Stepwise changes to a nanobody directed at a TlpA family reductase

The target was a TlpA family protein disulfide reductase from Thiotrichales.

Target sequence: MLVKLFSLAKTLFLSIITATVLSTAANAFTDFDSKQTTIEDEIGNGKWTIVEVWASDCGACRAHMPDMVKFDGKLDNVRVLGIALDGQPGKAAAQDMIDEYKMPFKNILSNPIEMNAWMELNAEEGLIGTPTFMIFNPEGKLTALQPGILPTTSLVKYIEANS

Starting nanobody, numbered sequentially along the chain: QVQLVETGGGLVQPGGSLRLSCTASGFIFSRYFMTWYRQAPGKQRELVAVIGQSGILTNYTDSVRGRFTISRDNTKNMVYLQMNSLKPEDTAVYYCNVLNGSSWGQGTQVTVSS

In silico complex, binder last:
Amino acid sequence: MLVKLFSLAKTLFLSIITATVLSTAANAFTDFDSKQTTIEDEIGNGKWTIVEVWASDCGACRAHMPDMVKFDGKLDNVRVLGIALDGQPGKAAAQDMIDEYKMPFKNILSNPIEMNAWMELNAEEGLIGTPTFMIFNPEGKLTALQPGILPTTSLVKYIEANS
Amino acid sequence: QVQLVETGGGLVQPGGSLRLSCTASGFIFSRYFMTWYRQAPGKQRELVAVIGQSGILTNYTDSVRGRFTISRDNTKNMVYLQMNSLKPEDTAVYYCNVLNGSSWGQGTQVTVSS
């Protein structure tokens, strides 16, 4: 009985500390409604997932974005996921770009430090710059990583060759 | 061949300021995120600040946020670190690099001591 009471008190205290720690960690990746999210929730769902890491101040990203908008939805077994590196200070600028290009796909808000950390752990390569593309198969395995612009015709060929 | 030359370090008192400079060559500078790292004696090198290709997107570790400002000049292939309100724990050799680059310059020593 005494051990259970101390365990309950420790659990409540740990829950408060855990919630505080989760709040700081969870701000690393959010959707554009400020809800916490993860890249892991968006992959391994039975579809190929094409992740584009971009930023609102990235000229190459802007030049290539119309092709990605057309590409999304072309193949039934493929989806696009955007990751904006603008961070919380740049969220409005990232949202403006989403609206300007009428991006039909989900976007996650992050920053360069947190995106780099995620890539080092999960892709065994770090972030170099934007755009950067990561291709995940339907099981959620990373199968390709491409810094710089990736033509959508190359994406189609790659997916067809590996499907 | 990638070359990175850091300058601007020195000895300063707590609360002081320094501005570090880095000249980069051997790659297309404007295509890369640039970073400052630091390494204190007996510690691993740690990322301090990062700046995107156009110079607008910036991010910092919590220990320097609000005190340090990273900037770049793509016409000169230079990256800078303005360090204000310096503390003894900022004492380190400071290095610039591309984000996750493997080629390193000699760095520049910053010593914050009374």
């Amino acid at each position: 009985m005494l051990v259970k009471l101390f365990s309950l008190a420790k659990t409540l205290f740990l829950s408060i500390i855990t919630a505080t720690v989760l709040s700081t960690a969870a701000n690393a990746f959010t959707d554009f409604d400020s809800k916490q999210t993860t890249i892991e929730d968006e992959i391994g769902n039975g579809k190929w997932t094409i992740v584009e890491v971009w930023a609102s101040d990235c000229g190459a990203c802007r030049a290539h974005m119309p092709d990605m908008v057309k590409f999304d939805g072309k193949l039934d077994n493929v989806r696009v996921l955007g990751i904006a590196l603008d961070g919380q200070p740049g969220k409005a600028a990232a949202q403006d770009m989403i609206d300007e290009y009428k991006m039909p796909f989900k976007n996650i808000l992050s920053n360069p430090i947190e995106m780099n950390a995620w890539m080092e752990l999960n892709a065994e390569e770090g972030l170099i710059g934007t755009p950067t593309f990561m291709i995940f198969n339907p099981e959620g395995k990373l199968t390709a990583l491409q810094p710089g612009i990736l033509p959508t015709t190359s994406l189609v060929k790659y997916i067809e060759a590996n499907s | 061949q990638v070359q990175l030359v850091e300058t601007g370090g020195g000895l300063v008192q707590p609360g002081g300021s320094l501005r570090l400079s880095c000249t980069a060559s051997g790659f297309i500078f404007s295509r890369y995120f640039m970073t400052w790292y630091r390494q204190a004696p007996g510690k691993q090198r740690e990322l301090v600040a990062v700046i995107g290709q156009s110079g607008i997107l910036t991010n910092y570790t919590d220990s320097v946020r609000g005190r340090f400002t990273i900037s770049r000049d793509n016409t000169k292939n230079m990256v800078y670190l303005q360090m204000n309100s310096l503390k003894p724990e900022d004492t380190a050799v400071y290095y610039c690099n591309v984000l996750n680059g493997s080629s390193w310059g000699q760095g520049t020593q910053v010593t914050v001591s009374s």

All structures and effects described here were computed, and none was confirmed by experiment.

In round 1, Asn59Ser in CDR2 was predicted to boost binding. Asn59 had rested against target Asn111 and Ile113, whereas serine formed a hydrogen bond with Asn111 and lay against both Pro112 and Ile113. Binder Leu99 lost its contact with target Asn116. A shorter side chain probably fitted more easily at the start of this target helix, and the variant became the parent sequence.

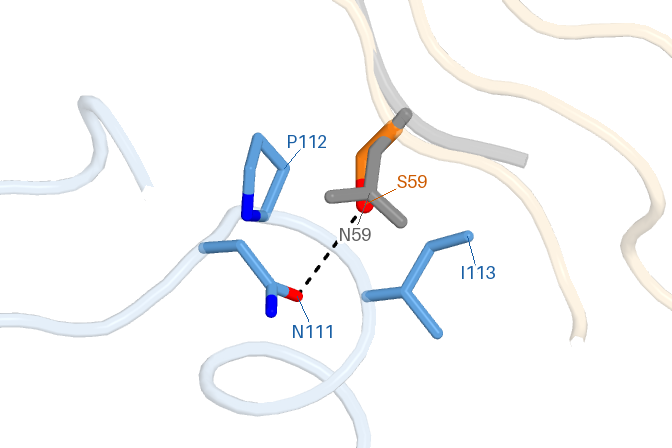
Asn59Ser, with the old side chain in gray, the new one in orange and target Asn111, Pro112 and Ile113 in blue. Each close-up shows one of several predicted models, with close polar atoms joined by dashes; the text goes by what most predictions agree on, which may be fewer bonds.

Round 2 tested Phe33Ser/Leu57Ile, which was predicted to bind far worse. In the parent sequence, Phe33 of CDR1 and Leu57 of CDR2 both covered target Leu85 and Pro112, and Phe33 also met Gly129. The variant could not be placed reliably. Losing the ring and reshaping its neighbor may have left this nonpolar patch poorly covered.

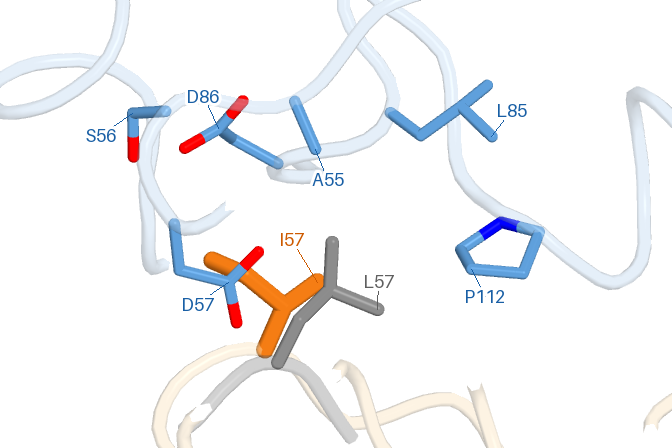
Leu57Ile beside target Asp57, Leu85, Asp86 and Pro112.

Val50Trp/Ser54Arg, in round 3, was predicted to diminish binding sharply. Within CDR2, Val50 had sat against target Pro112 and Ile113, and Ser54 had hydrogen-bonded to target Asp57. Both replacements were much larger, so crowding was plausible, although there was no dependable model of the complex to show it.

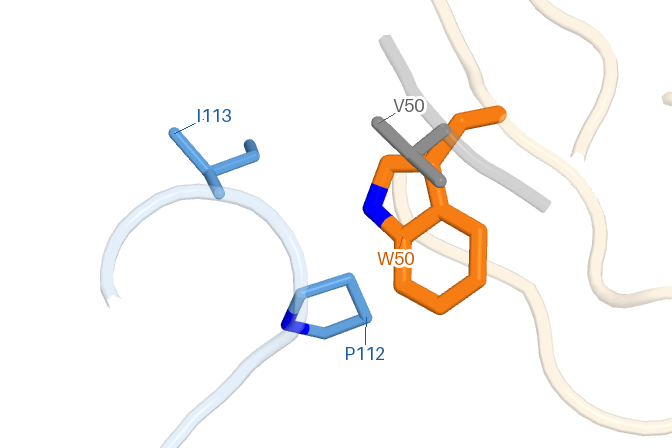
Val50Trp with target Pro112 and Ile113.

The round 4 variant, Phe33Trp/Val50Ile, was predicted to bind much worse than the parent sequence. Trp33 kept the contacts with target Leu85, Pro112 and Gly129 and added Thr130, while Ile50 touched the same residues as valine. Binder Leu57 shifted from target Leu85 to Asp86. These contacts did not readily explain so large a loss, though the added bulk may have disturbed a close fit.

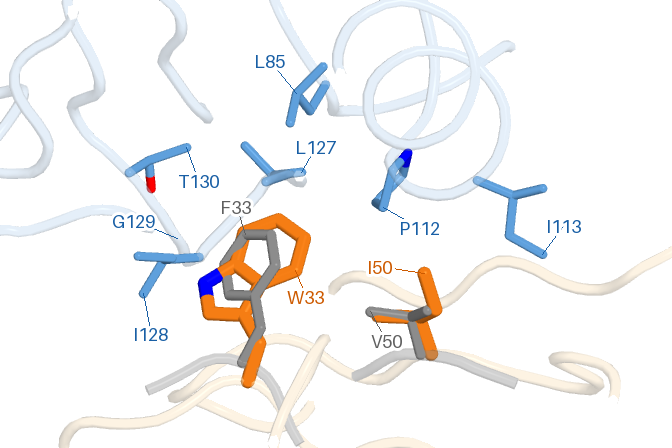
Phe33Trp/Val50Ile amid target Leu85, Pro112, Ile113 and Leu127 to Thr130.

Round 5 introduced Ile56Arg/Asn100Leu and was predicted to diminish binding greatly. Ile56 in CDR2 had only grazed target Asp57, whereas arginine formed a salt bridge with it and a hydrogen bond to its backbone. In CDR3, however, Asn100 had hydrogen-bonded to target Asn116 and the Leu127 backbone, and leucine instead lay against Glu120, Glu125 and Gly126. Placing a nonpolar group among acidic residues may have cost more than the salt bridge returned.

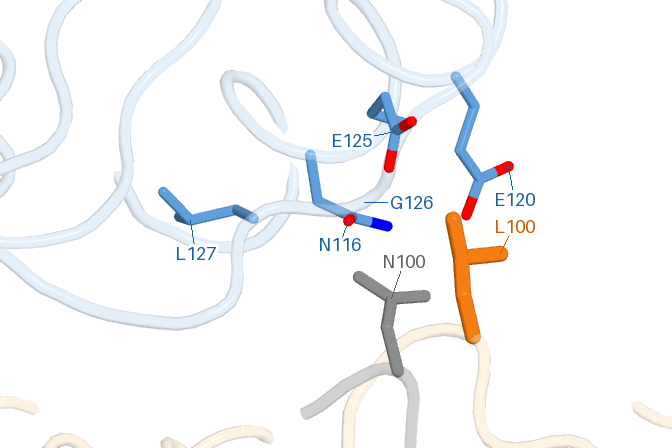
Asn100Leu near target Asn116, Glu120, Glu125, Gly126 and Leu127.

With Tyr32Met/Gln53Leu in round 6, the nanobody was predicted to bind far worse. Tyr32 in CDR1 had leaned on target Ile128, and Gln53 in CDR2 had hydrogen-bonded to the backbone of target Thr130. A leucine side chain cannot make that bond, and methionine lacks a flat ring. Either could have mattered, but the new contacts were too uncertain to read.

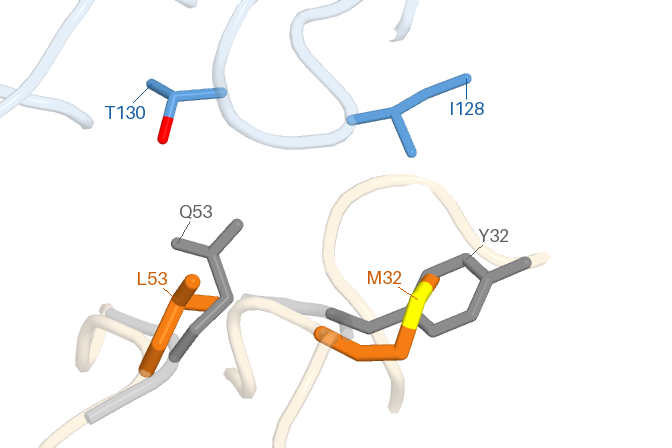
Tyr32Met/Gln53Leu with target Ile128 and Thr130.

In round 7, Phe33Glu/Asn100Asp was predicted to diminish binding severely, and no well-defined complex emerged. Glutamate put a charge where Phe33 had covered target Leu85 and Pro112. Aspartate removed the amide of Asn100, which had bonded to target Asn116 and Leu127, and added negative charge near target Glu120 and Glu125. Both were plausibly unfavorable.

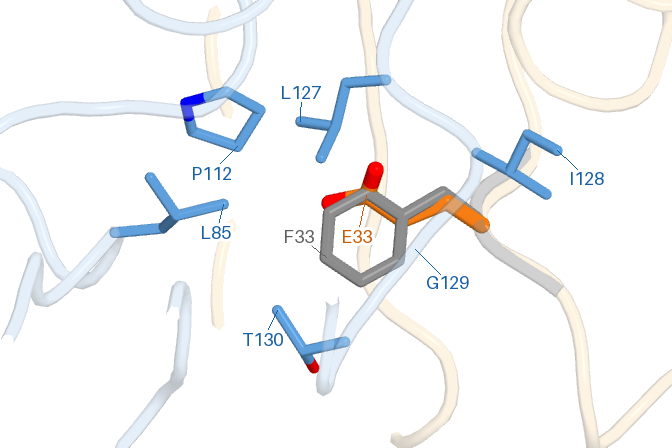
Phe33Glu, laid onto the earlier design's pose, with target Leu85, Pro112 and Leu127 to Thr130.

Tyr32Phe/Gly55Ser followed in round 8 and was predicted to bind much worse. The first change removed only a hydroxyl from the ring that met target Ile128, and Gly55 in CDR2 had made no consistent target contact. The old contacts thus offered little explanation, and the variant had no reliable placement. Glycine may have allowed a loop shape that serine disfavored.

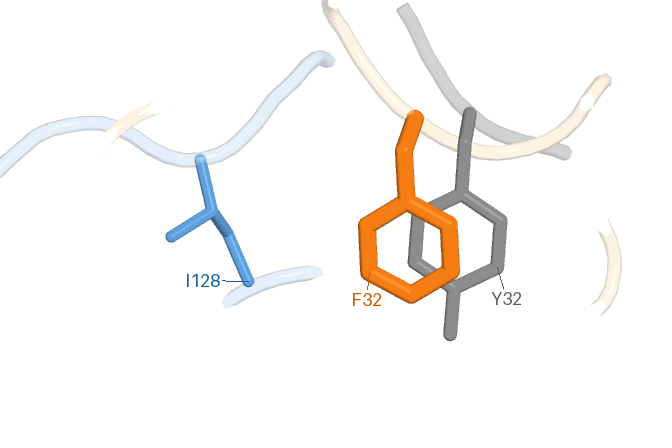
Tyr32Phe next to target Ile128.

Round 9 tried Phe33Val/Val50Phe, a pair predicted to diminish binding markedly. Both positions had touched target Pro112, so the pair in effect moved the aromatic ring from one of its neighbors to another. The resulting arrangement was uncertain, but a ring at position 50 apparently could not stand in for one that also reached target Leu85 and Gly129.

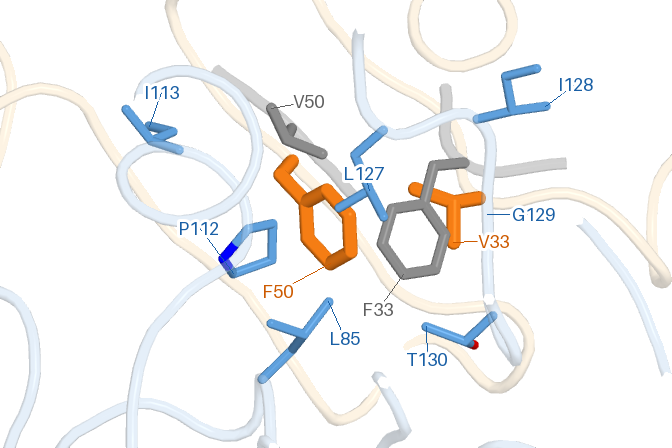
Phe33Val/Val50Phe with target Leu85, Pro112, Ile113 and Leu127 to Thr130.

In round 10, the Ser54Arg/Ser59His variant was predicted to bind worse. Arg54 still touched target Asp57 but lost the hydrogen bond and came close to the like charge of target Arg62. His59 lay against target Asn111, Pro112 and Ile113 without the serine's bond to Asn111. This milder loss hinted that Ser54Arg alone had not accounted for the result of round 3.

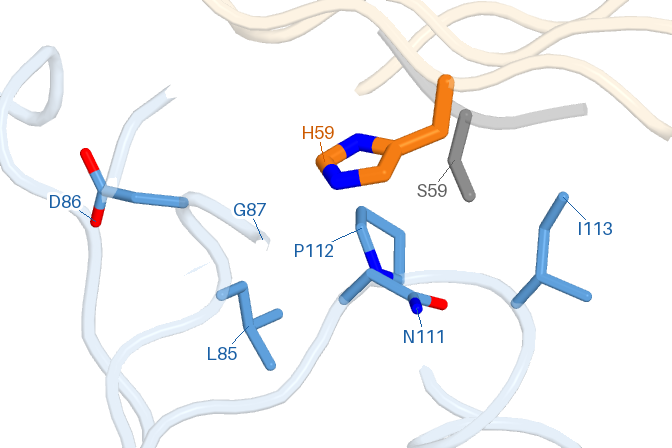
Ser59His beside target Asn111, Pro112 and Ile113, with Leu85 to Gly87 also drawn.

Ser54Asn, made alone in round 11, was predicted to diminish binding. Serine had both touched and hydrogen-bonded to target Asp57, whereas asparagine bonded only to its backbone. Binder Leu99 regained contact with target Asn116, but this did not compensate. The small hydroxyl seemed the better partner for the aspartate, and the parent sequence still carried only Asn59Ser.

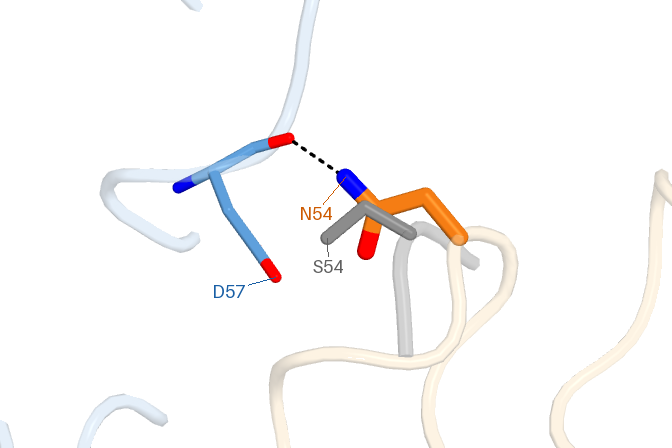
Ser54Asn facing target Asp57.

Round 12 tested Arg31Thr/Ser59Val, which was predicted to bind better and became the parent sequence. Arg31 in CDR1 had held no stable contact, while threonine lightly brushed target Ile128 and Gly129. Val59 stayed against target Pro112 and Ile113 but gave up the bond to Asn111. Elsewhere, binder Gln53 gained target Gly129, binder Leu99 gained Asn116, and binder Val50 lost Pro112. This round alone could not apportion the gain between the two changes.

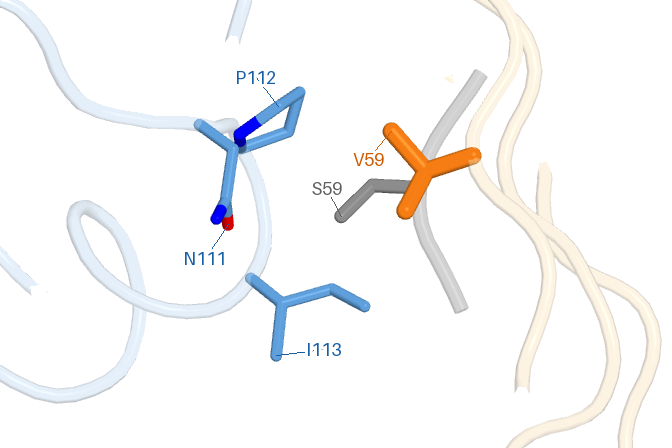
Ser59Val with target Asn111, Pro112 and Ile113.

In round 13, the reversal Val59Ser was predicted to leave binding about the same, and the parent sequence was kept. Serine touched target Pro112 and Ile113 as valine had, this time without bonding to Asn111. Binder Val50 recovered Pro112, and binder Gln53 lost target Gly129. Either small residue therefore served at position 59, which pointed to Arg31Thr as the source of the preceding gain.

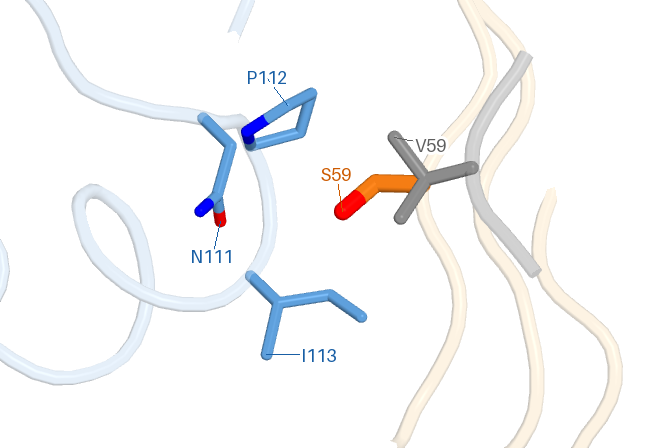
Val59Ser alongside target Asn111, Pro112 and Ile113.

Val59Ser/Leu99Phe, in round 14, was predicted to boost binding, and both changes were carried forward. In CDR3, Phe99 kept the leucine's contacts with target Asn116 and Leu127 and also reached Pro112, which binder Val50 touched again. Position 59 kept its partners. Because Val59Ser alone had been neutral, the gain was attributable to Leu99Phe, whose larger ring probably filled the space between the target helix and loop more fully.

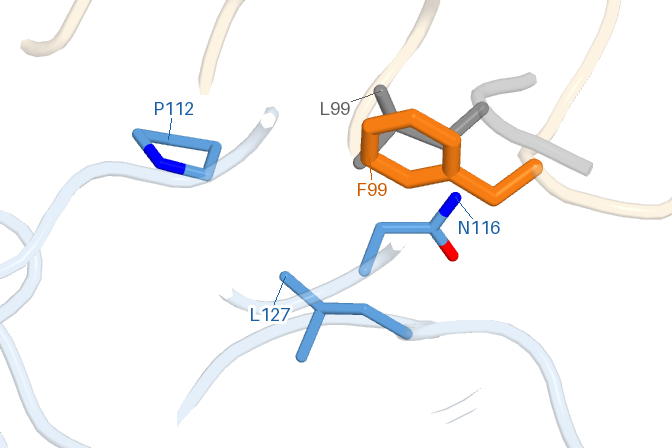
Leu99Phe among target Pro112, Asn116 and Leu127.

The round 15 variant, Phe33Leu/Asn100Ser, was predicted to bind far worse and could not be positioned with confidence. In the parent sequence, Phe33 contacted target Leu85, Pro112, Leu127 and Gly129, and its backbone hydrogen-bonded to that of Ile128. Asn100 by then only skimmed target Glu120, Glu125 and Gly126. Loss of the ring was thus the likelier cause, although it was not tested separately.

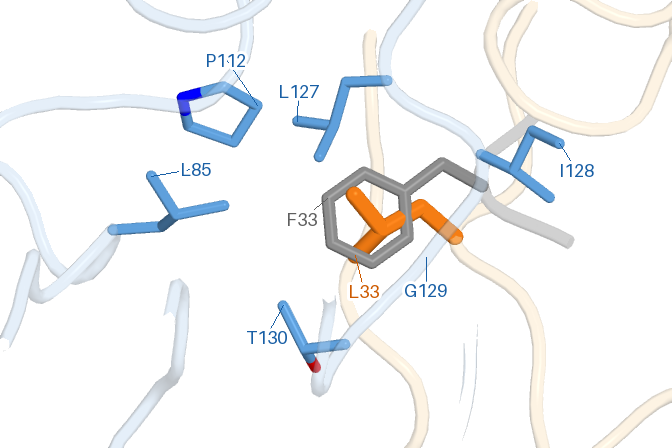
Phe33Leu with target Leu85, Pro112 and Leu127 to Thr130.

Round 16 brought Val50Leu/Asn100Lys, which was predicted to diminish binding steeply. Lysine might have complemented target Glu120 and Glu125, which Asn100 hardly reached, but no trustworthy complex was obtained. Leucine added bulk where Val50 met target Pro112 and Ile113. As before, enlarging position 50 accompanied a large loss, though always alongside another change.

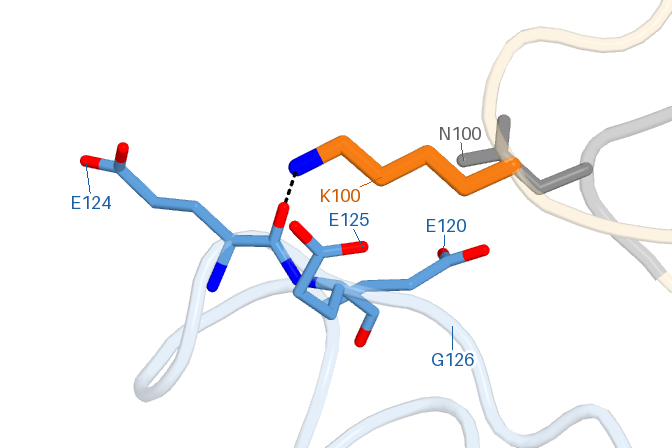
Asn100Lys near target Glu120, Glu124, Glu125 and Gly126.

In round 17, Thr31Glu/Asn100Ser was predicted to bind better, and it became the parent sequence. Ser100 replaced the asparagine's faint contacts with hydrogen bonds to target Glu120 and the Gly126 backbone. Glu31 stayed peripheral, grazing target Gly129 as well as Ile128. Binder Leu57 gained target Asp86, and binder Phe99 gained Gly126. The new bonds offered a plausible explanation, but neither change was isolated. The result also strengthened the case against Phe33Leu in round 15.

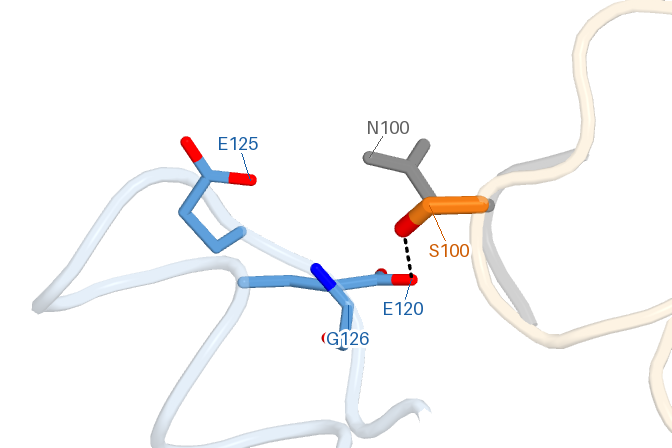
Asn100Ser with target Glu120, Glu125 and Gly126.

Round 18 tested Phe33His/Ser54Lys, which was predicted to bind much worse and was not kept. Histidine put a smaller, more polar ring where Phe33 had met target Leu85, Pro112, Leu127, Gly129 and Thr130. Lysine removed the hydroxyl that had bonded to target Asp57. Either could have disrupted the fit, but the variant's own contacts remained unresolved.

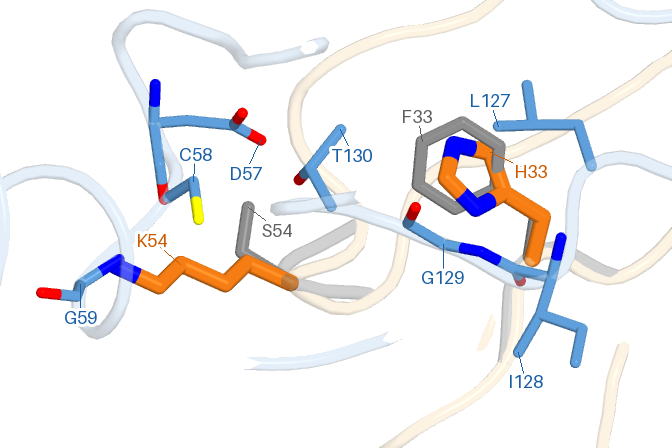
Phe33His/Ser54Lys, laid onto the earlier design's pose, with target Asp57 to Gly59 and Leu127 to Thr130.

The best design overall came from round 17 and differed from the start by Arg31Glu/Asn59Ser/Leu99Phe/Asn100Ser. It was predicted to bind far better than the starting nanobody, and its interface was modelled with confidence.

Final sequence: QVQLVETGGGLVQPGGSLRLSCTASGFIFSEYFMTWYRQAPGKQRELVAVIGQSGILTSYTDSVRGRFTISRDNTKNMVYLQMNSLKPEDTAVYYCNVFSGSSWGQGTQVTVSS

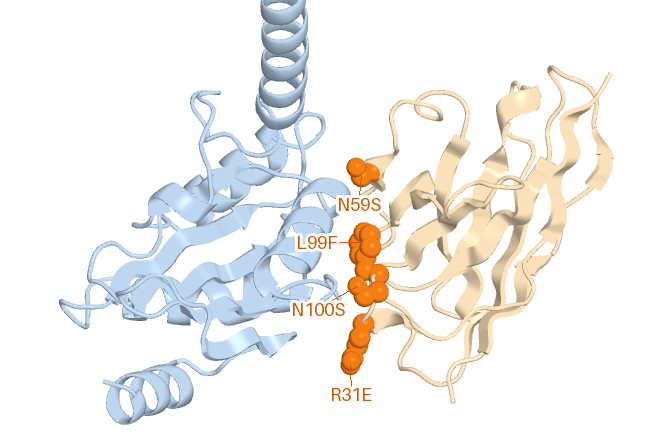
The final complex, with the target in pale blue, the binder in pale orange and the side chains that differ from the start as orange spheres.

Taken together, the predictions favored a closely fitted nonpolar center over target Leu85, Pro112, Ile113 and Leu127. The binder supplied it with phenylalanines at positions 33 and 99, supported by Leu47, Val50, Leu57 and a small serine or valine at 59. Around this center they favored neutral hydrogen-bonding side chains: Ser54 for target Asp57, Gln53 for target Thr130, and Ser100 for target Glu120 and Gly126. At the edge, designs did better with threonine or glutamate than with arginine at binder position 31, and kept Tyr32 against target Ile128.

The predictions disfavored variants that replaced binder Phe33, enlarged Val50 or Ser54, altered Tyr32 together with Gln53 or Gly55, or put leucine or a charged residue at position 100. Of these cautions, only the one for Ser54 was backed by a change made alone, and the rest were inferred from pairs.